Shaping an antibody Fv against Drosophila Pdzd8

The surface covered in this design was mostly helical, with neighbouring strands and loops completing the site. It belonged to PDZ domain-containing protein 8 (Pdzd8) of Drosophila melanogaster, and the binder was an antibody Fv.

Target sequence: HQESLRRASALVSLNFVMQFLFHEFKNSNRVRKWFYRKLSIELDELISKTTTGKLLDKLTIKELELGDQFPDVKSLSVHNVELDKDEQRIENLDLLLDINYVGNFTTSIDADMVLGKKGSITLRVKQLSGMARLQFTRKPYTHWSISFLGDPELILDIESKYQGRQMQSNITNLISNQIRKAVRRKHTLPNYKLRYKP

Starting Fv: VH: QVQLVQSGAEVKKPGASVKVSCKASGGTFSNYAIHWVRQAPGQGLEWIGYIIPMFGITGYNQKFKNRVTMTRDTSTSTAYMELSRLRSEDTAVYYCARGSYTSSGYEYFDYWGQGTTLTVSS VL: DIQMTQSPSSLSASVGDRVTITCKASQSVSYSGDSYMNWYQQKPGKAPKLLIYAASSLQSGVPSRFSGSGSGTDFTLTISPVQAEDFATYYCQQSYSDPYTFGAGTKLELK

Computed backbone of the complex, before any changes:
Amino acid sequence: HQESLRRASALVSLNFVMQFLFHEFKNSNRVRKWFYRKLSIELDELISKTTTGKLLDKLTIKELELGDQFPDVKSLSVHNVELDKDEQRIENLDLLLDINYVGNFTTSIDADMVLGKKGSITLRVKQLSGMARLQFTRKPYTHWSISFLGDPELILDIESKYQGRQMQSNITNLISNQIRKAVRRKHTLPNYKLRYKP
Amino acid sequence: QVQLVQSGAEVKKPGASVKVSCKASGGTFSNYAIHWVRQAPGQGLEWIGYIIPMFGITGYNQKFKNRVTMTRDTSTSTAYMELSRLRSEDTAVYYCARGSYTSSGYEYFDYWGQGTTLTVSS
Amino acid sequence: DIQMTQSPSSLSASVGDRVTITCKASQSVSYSGDSYMNWYQQKPGKAPKLLIYAASSLQSGVPSRFSGSGSGTDFTLTISPVQAEDFATYYCQQSYSDPYTFGAGTKLELK
């Protein structure tokens, strides 16, 4: 497996092409709007699905920067392929990817809380690494999904403020822990069921 | 130096409620989670949940979710845990503990209250 | 929920002995090289006291005769040499995922 992928220059070429496309399109309004939309959906789910969300009136994305690098694909393998016997089309496609991201994705989120209180979080992703499963399926409808097979390596740089003042390090560390737990619950198998609509 | 002082022992009948207090001194109250842990006689430790005093945010062990309420009063640096619909198996010592986080985000309980004994009997 | 299995449930030792207590988690409590495992000491009638956090980091004020090691699912607390004041019950605790869970405890008795 690894010898075949390492010997083939296809993986090196793939990473080069992806980095090129990323740098060409990372500042496009269409790409930024897509990421804003996806992050907004996740934030709305946080508000509606958690007890903590009941203390939040509104979350606003103030900054979204995609960073300076696209994730590096260290390995890629096809785990499963299923075809539609009548149309010779792919019905299911499972890919396994070993990824390493160090591109400094950055977002800033303002929180309006109950009783007129204000908070903000600026989050930068310093590293996101792990084995991911990328799945295409046509059932029950055509879509893609992605999840990590185990807990990914996630290194975050977080700044948080409350009522305009920088929060102390223990609170910032607590917020970091909550973010890591949310990633485990939502984006890592076996907890992936919250993201799938088979 | 950080100290957590809890309210005194309670004796309750099944079906009643109890509210235990935990007063912090010698440190910053609002910036640390306050956790509650209980220990039945002759048994080990069981985590009940936490409150983050700055925001009033709570997280409860599902076992207790419909029976436990955690609150705080930041002006007196006091956390509270209320457990309702008491049963005899709720007889235990209830501890509060302060949660500290490292820069890597993992939590440990560096200071503990002295414990509050709850007896639930007919 | 992550179950924590401690062994042995009790043991006897003399002052000067080396004692090893193990804790096994039902799933990994390690992430990115960090292990979410804490160790506490509890004496009769007293609250638990933190000894070790992050599997191997010694809490301030705790004697260096206490040490912790391990990763993933398997963790060890070592006391060497055991002192008279070390008789107590020892608990491991994971802070990896909610609900936080403790081992059933290991009682150390002096001969």
């Amino acid at each position: 497996h690894q010898e075949s992928l390492r010997r083939a220059s296809a993986l090196v070429s793939l990473n080069f092409v992806m980095q090129f496309l990323f740098h060409e399109f990372k500042n496009s309004n269409r790409v930024r709007k897509w990421f804003y939309r996806k992050l907004s959906i996740e934030l709305d789910e946080l508000i509606s699905k958690t007890t903590t969300g009941k203390l939040l009136d509104k979350l606003t994305i103030k900054e979204l920067e995609l960073g300076d690098q696209f994730p590096d694909v260290k390995s890629l393998s096809v785990h499963n392929v299923e075809l539609d016997k009548d149309e010779q089309r792919i019905e299911n496609l499972d890919l396994l990817l070993d990824i390493n991201y160090v591109g400094n994705f950055t977002t800033s989120i303002d929180a309006d809380m109950v009783l007129g209180k204000k908070g903000s979080i600026t989050l930068r992703v310093k590293q996101l690494s792990g084995m991911a499963r990328l799945q295409f399926t046509r059932k029950p409808y055509t879509h893609w999904s992605i999840s990590f097979l185990g807990d990914p390596e996630l290194i975050l740089d977080i700044e948080s403020k409350y009522q305009g003042r920088q929060m102390q390090s223990n609170i910032t560390n607590l917020i970091s822990n909550q973010i890591r737990k949310a990633v485990r619950r939502k984006h890592t198998l076996p907890n992936y069921k919250l993201r799938y609509k088979p | 130096q950080v100290q957590l002082v809890q309210s005194g022992a309670e004796v309750k009948k099944p079906g009643a409620s109890v509210k235990v207090s935990c007063k912090a001194s010698g440190g910053t109250f609002s910036n640390y989670a306050i956790h509650w842990v209980r220990q039945a006689p002759g048994q080990g430790l069981e985590w009940i949940g936490y409150i983050i005093p700055m925001f009033g945010i709570t997280g409860y062990n599902q076992k207790f979710k419909n029976r436990v309420t955690m609150t705080r009063d930041t002006s007196t640096s006091t956390a509270y845990m209320e457990l309702s619909r008491l049963r005899s198996e709720d007889t235990a010592v209830y501890y509060c503990a302060r949660g500290s986080y490292t820069s890597s985000g993992y939590e440990y309980f560096d200071y503990w209250g002295q414990g509050t004994t709850l007896t639930v009997s007919s | 929920d992550i179950q924590m299995t401690q062994s042995p449930s009790s043991l006897s030792a003399s002052v000067g002995d080396r004692v090893t207590i193990t804790c096994k988690a039902s799933q990994s409590v390690s992430y990115s090289g960090d292990s979410y495992m804490n160790w506490y000491q509890q004496k009769p009638g007293k609250a638990p006291k933190l000894l070790i956090y992050a599997a191997s980091s010694l809490q301030s004020g705790v004697p260096s005769r206490f040490s912790g090691s391990g990763s993933g699912t398997d963790f060890t607390l070592t006391i060497s040499p055991v002192q008279a004041e070390d008789f107590a019950t020892y608990y491991c605790q994971q802070s990896y995922s909610d609900p936080y869970t403790f081992g059933a405890g290991t009682k150390l008795e002096l001969k």

Nothing was measured: all structures, and the effect of every swap, were computed predictions. Each step altered the parent, meaning the best design so far, and was judged against it. Binder residues are marked heavy or light, unmarked residues are the target's, and numbering runs sequentially along each chain rather than by an antibody scheme.

Step 1 made heavy M54L and T58P in CDR-H2. The starting Fv had no reliable placement on the target, so the old residues had no assignable partners. These swaps were predicted to yield a binder just as poor as the parent. The pose stayed uncertain, and they were dropped.

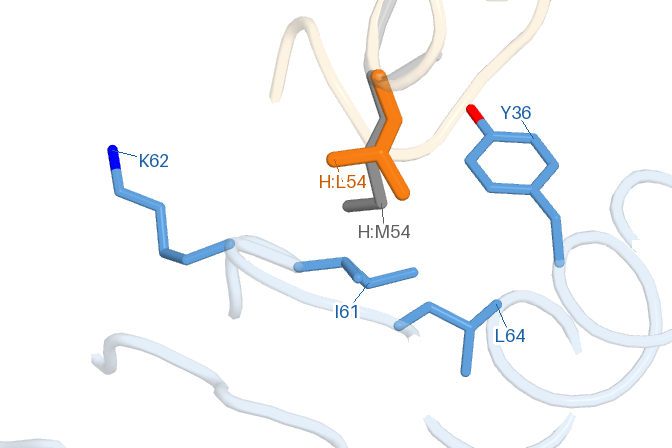
Heavy M54L near target Tyr36, Ile61, Lys62 and Leu64, with the old binder laid onto the new pose, the old side chain gray, the new one orange and target residues blue. Each close-up shows one of several predicted models, with close polar atoms joined by dashes; the text counts only contacts that most of the models share.

Step 2 combined heavy I57L in CDR-H2 with heavy S100V, T102L and G105Y in CDR-H3, again at positions without known partners. In terms of predicted binding, this was neither a gain nor a loss. A more hydrophobic CDR-H3 had not settled the pose, and the parent stood.

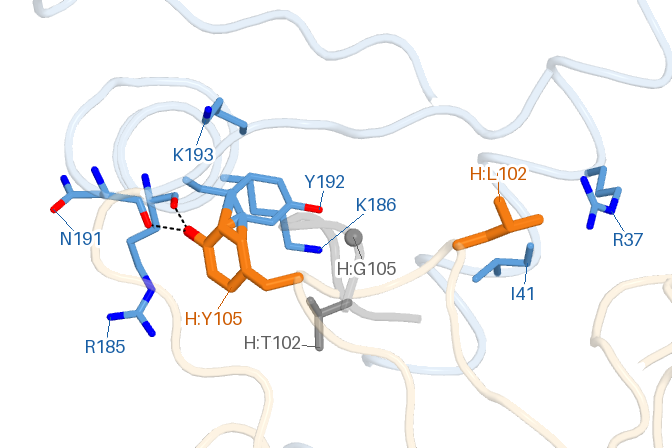
Heavy G105Y and T102L near target Arg37, Ile41, Arg185 and Tyr192, with the old binder laid onto the new pose.

Step 3 paired heavy M54L with heavy G59E in the still unplaced CDR-H2. Under this variant, the modelled interaction was unaffected and remained poor. There were no trustworthy contacts to interpret, and neither swap was kept.

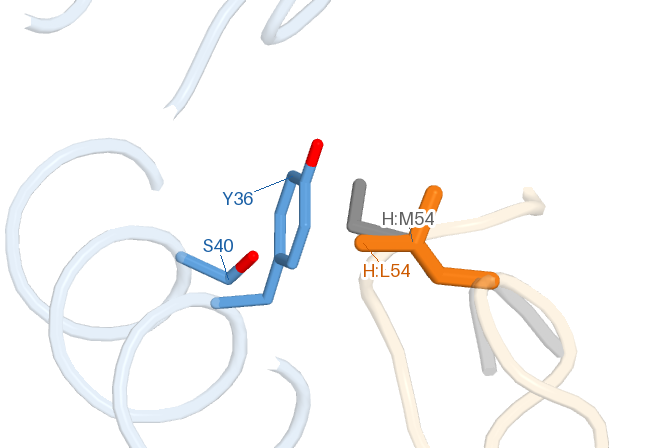
Heavy M54L near target Tyr36 and Ser40, with the old binder laid onto the new pose.

Step 4 made heavy I57F, T58A and G59N in CDR-H2 and light S97D in CDR-L3, where no contacts could be assigned. Against the target, this variant was predicted to perform far better than the parent, and it became the new parent. A defined pose emerged, with heavy Phe57 resting on Thr51, Thr52 and Leu55, while heavy Ala58 and Asn59 only grazed Thr51. Light Asp97 formed salt bridges with Arg184 and Arg185. Nonpolar packing and complementary charge probably anchored the two loops, although no single swap could be credited.

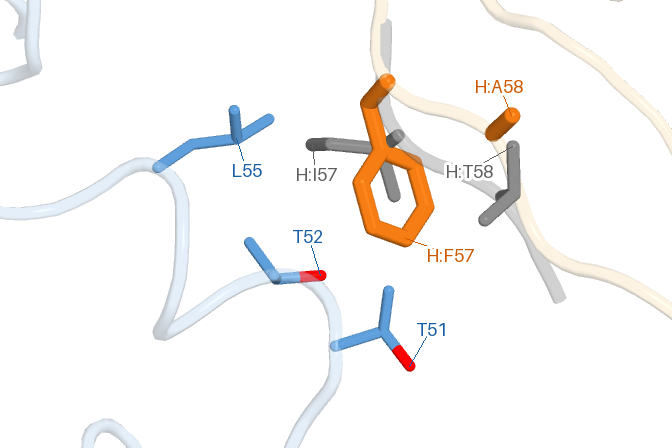
Heavy I57F and T58A beside target Thr51, Thr52 and Leu55.

Step 5 made heavy N31S in CDR-H1, where the asparagine lay against Gln168, hydrogen-bonded to it, and bonded to Asn170 through its own backbone. Predicted binding resembled that of the parent, which stayed. Serine preserved these contacts, suggesting that either small polar side chain could serve.

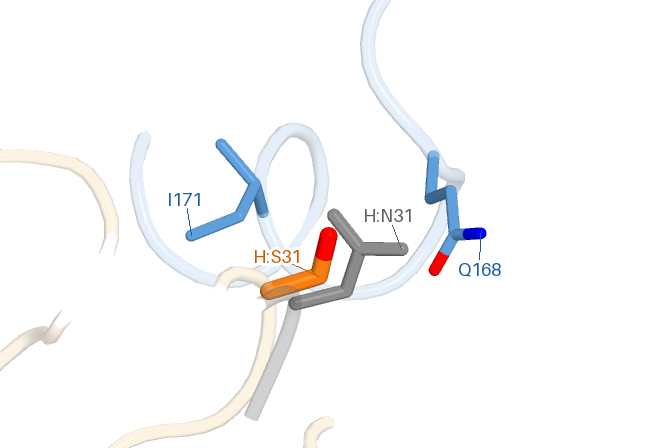
Heavy N31S beside target Gln168 and Ile171.

Step 6 made heavy F55W and F57I in CDR-H2. Heavy Phe55 had touched Met113, Tyr162, Met167 and Ile171, and heavy Phe57 had covered Thr51, Thr52 and Leu55. The result was parity in predicted affinity, and the pair was set aside. The tryptophan met Leu55 and Ile171, while the isoleucine held Thr51 and Leu55. Contacts also shifted elsewhere, so gains may have offset losses.

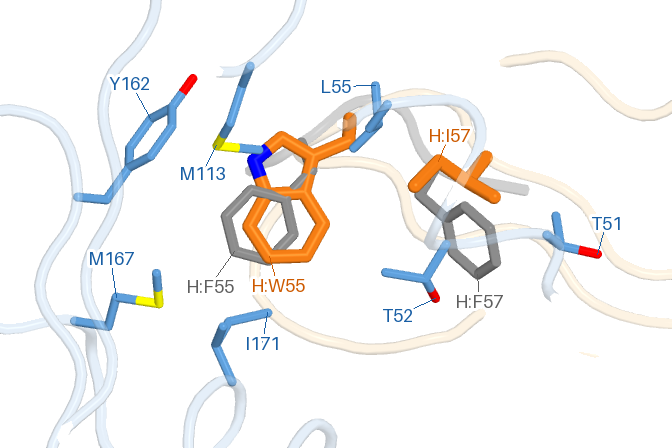
Heavy F55W and F57I among target Thr51, Leu55, Tyr162, Met167 and Ile171.

Step 7 made heavy S104D in CDR-H3, where the serine only brushed Arg180. This swap was predicted to yield a far looser binder and was rejected. The model no longer placed the Fv reliably, even though an acid near an arginine might seem attractive. The contacts did not explain why; perhaps the carboxylate disturbed the loop's shape or was costly to strip of water.

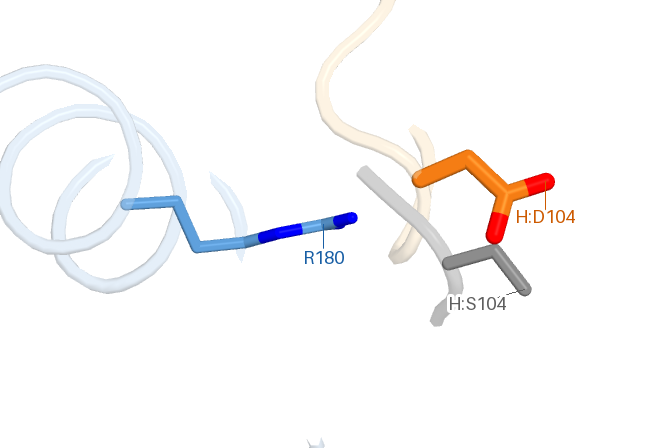
Heavy S104D with target Arg180.

Step 8 joined heavy M54L and F55W. The methionine had leaned on Tyr162, and the phenylalanine on Met113, Tyr162, Met167 and Ile171. In terms of computed binding, the pair was neither an advance nor a setback, and the parent remained. Leucine additionally reached Ile171, and tryptophan kept the phenylalanine's partners. This hydrophobic patch apparently accepted several nonpolar shapes.

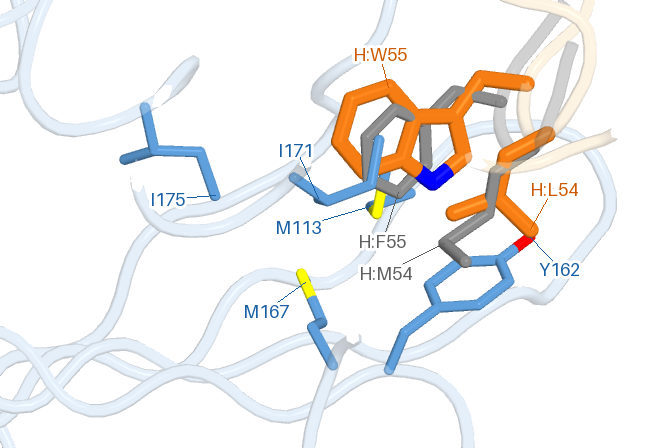
Heavy M54L and F55W among target Met113, Tyr162, Met167 and Ile171.

Step 9 made heavy M54L and F57I together with light Y31F in CDR-L1. Heavy Met54 had touched Tyr162, and heavy Phe57 the patch around Leu55. Light Tyr31 had lain against Asp151, Arg180 and Arg184 and hydrogen-bonded to the Pro152 backbone. Under this variant, interaction was predicted to be strongly favoured, and all three swaps were carried forward.

Light Phe31 nestled among Pro152, Leu154, Arg180, Val183 and Arg184, while heavy Leu54 met Tyr162 and Ile171 and heavy Ile57 met Thr52 and Leu55. The backbones of heavy Ala58, heavy Gly105 and light Ser32 gained hydrogen bonds, though bonds elsewhere were lost. Removing the hydroxyl plausibly let the ring settle into nonpolar surroundings. Both heavy swaps had appeared in neutral combinations, which hinted at light Y31F, but it was never tested alone.

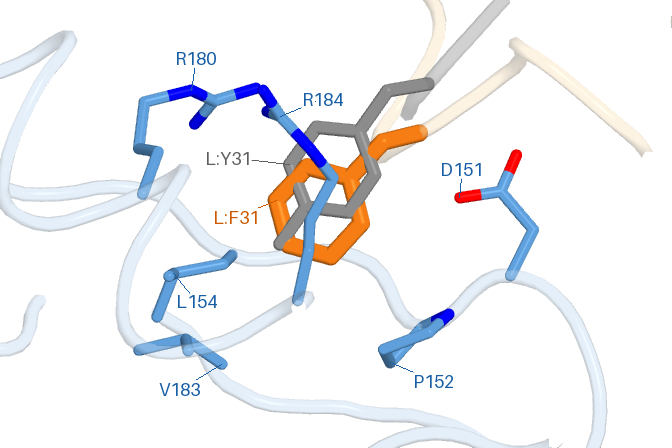
Light Y31F among target Asp151, Pro152, Leu154, Arg180, Val183 and Arg184.

Step 10 made heavy F55W, A58P and T102D. Heavy Phe55 had contacted Tyr162, Met167 and Ile171, while the backbones of heavy Ala58 and Thr102 bonded to Thr51 and Asn173, respectively. Against the target, the modelled variant performed on par with the parent and was not kept. Tryptophan lost Tyr162, proline left Thr51, and aspartate retained the bond to Asn173. New hydrogen bonds from CDR-H1 and CDR-H3 may have compensated.

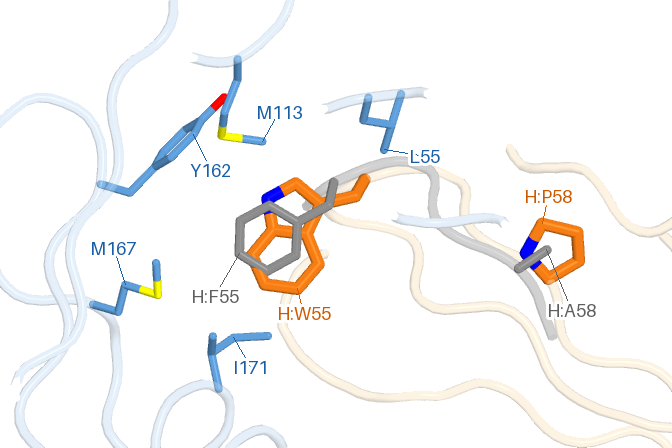
Heavy F55W and A58P with target Leu55, Met113, Tyr162, Met167 and Ile171.

Step 11 repeated heavy N31S, with the asparagine now touching Gln168 and Ile171 and its backbone bonded to Asn170. Computed binding again resembled that of the parent, so asparagine stayed. Serine gained a hydrogen bond to Gln168 but left Ile171, apparently an even trade.

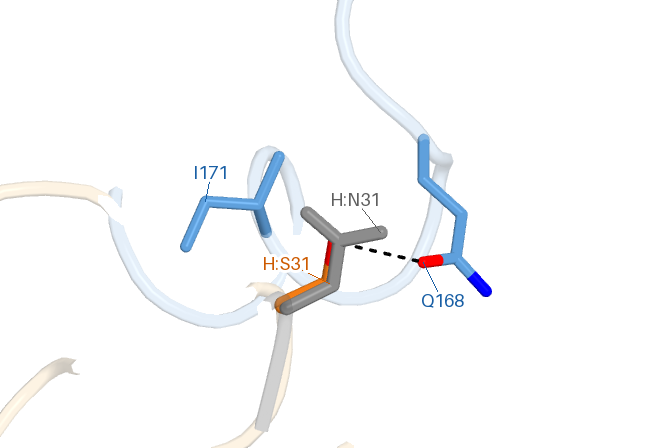
Heavy N31S with target Gln168 and Ile171.

Step 12 made light Y100E in CDR-L3, replacing a tyrosine hydrogen-bonded to Lys181. Predicted affinity came out level, and the parent stood. Glutamate found no lasting partner despite the lysine's opposite charge. The tyrosine's bond was probably dispensable, or offset by small shifts elsewhere.

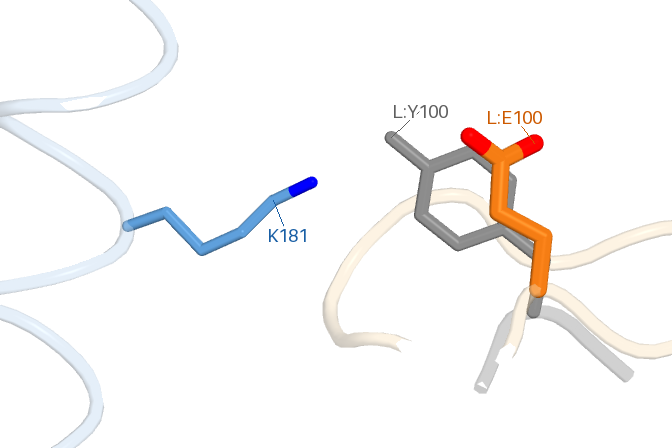
Light Y100E with target Lys181.

Step 13 made heavy F55W, I57V and A58P, whose old residues had touched the Tyr162 patch, the Leu55 patch and Thr51, respectively. The swaps were predicted to yield a binder equivalent to the parent and were dropped. Tryptophan added Met113, and valine and proline both rested on Thr51, although the backbone hydrogen bond there vanished. Once more, CDR-H2 seemed tolerant of nonpolar exchanges.

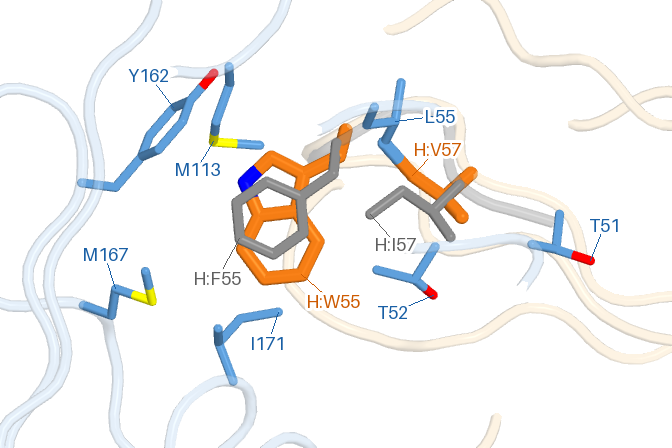
Heavy F55W and I57V among target Thr51, Leu55, Met113, Tyr162 and Ile171.

Step 14 made heavy G99A and T102D in CDR-H3 and light S30R in CDR-L1. Heavy Gly99 had skimmed Asn170, the heavy Thr102 backbone had bonded to Asn173, and light Ser30 had scarcely reached Asp151. In terms of predicted binding, this was an improvement over the parent, and the swaps were kept. Light Arg30 lay against Asp151 and formed a salt bridge. The two heavy positions kept their contacts, while the backbones of heavy Tyr101 and Ser104 gained bonds to Asn173 and Arg180. Those bonds had also appeared in the neutral step 10, making the salt bridge a plausible but unproven cause.

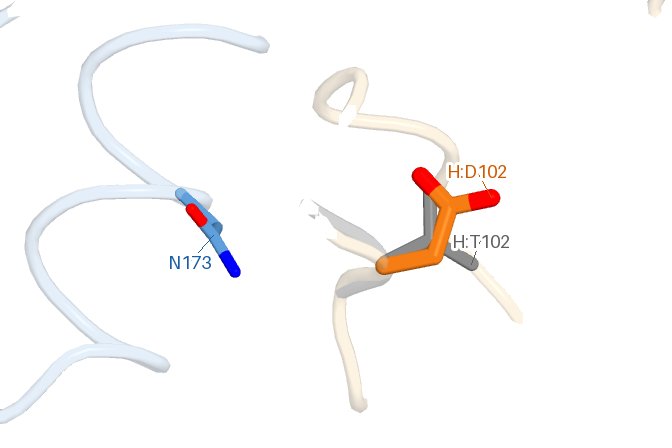
Heavy T102D beside target Asn173.

That variant was the best overall, with a confidently modelled interface and far better predicted binding than the start. It carried heavy M54L, T58A, G59N, G99A and T102D and light S30R, Y31F and S97D; heavy position 57 had returned to isoleucine.

Final Fv: VH: QVQLVQSGAEVKKPGASVKVSCKASGGTFSNYAIHWVRQAPGQGLEWIGYIIPLFGIANYNQKFKNRVTMTRDTSTSTAYMELSRLRSEDTAVYYCARASYDSSGYEYFDYWGQGTTLTVSS VL: DIQMTQSPSSLSASVGDRVTITCKASQSVRFSGDSYMNWYQQKPGKAPKLLIYAASSLQSGVPSRFSGSGSGTDFTLTISPVQAEDFATYYCQQSYDDPYTFGAGTKLELK

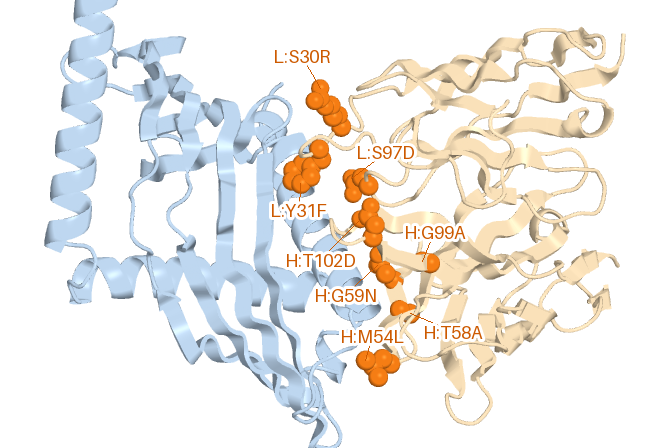
The whole final complex, with the target pale blue, the binder pale orange and side chains that differ from the start as orange spheres.

For the light chain, the predictions favoured acids at positions 97 and 98 facing Arg185 and Lys181, arginine at 30 facing Asp151, and a nonpolar ring at 31 against Pro152, Leu154 and Val183. For the heavy chain, they favoured hydrophobic side chains at 52, 54, 55 and 57 over Leu174, Tyr162, Met167, Ile171 and Leu55, with a small polar residue at 31 near Gln168. Heavy Tyr101 and the CDR-H3 backbone held the helix from Asn170 to Arg180. Variants with tryptophan at heavy 55, proline at heavy 58 or glutamate at light 100 offered no predicted gain, and the clearest thing to avoid was aspartate at heavy 104.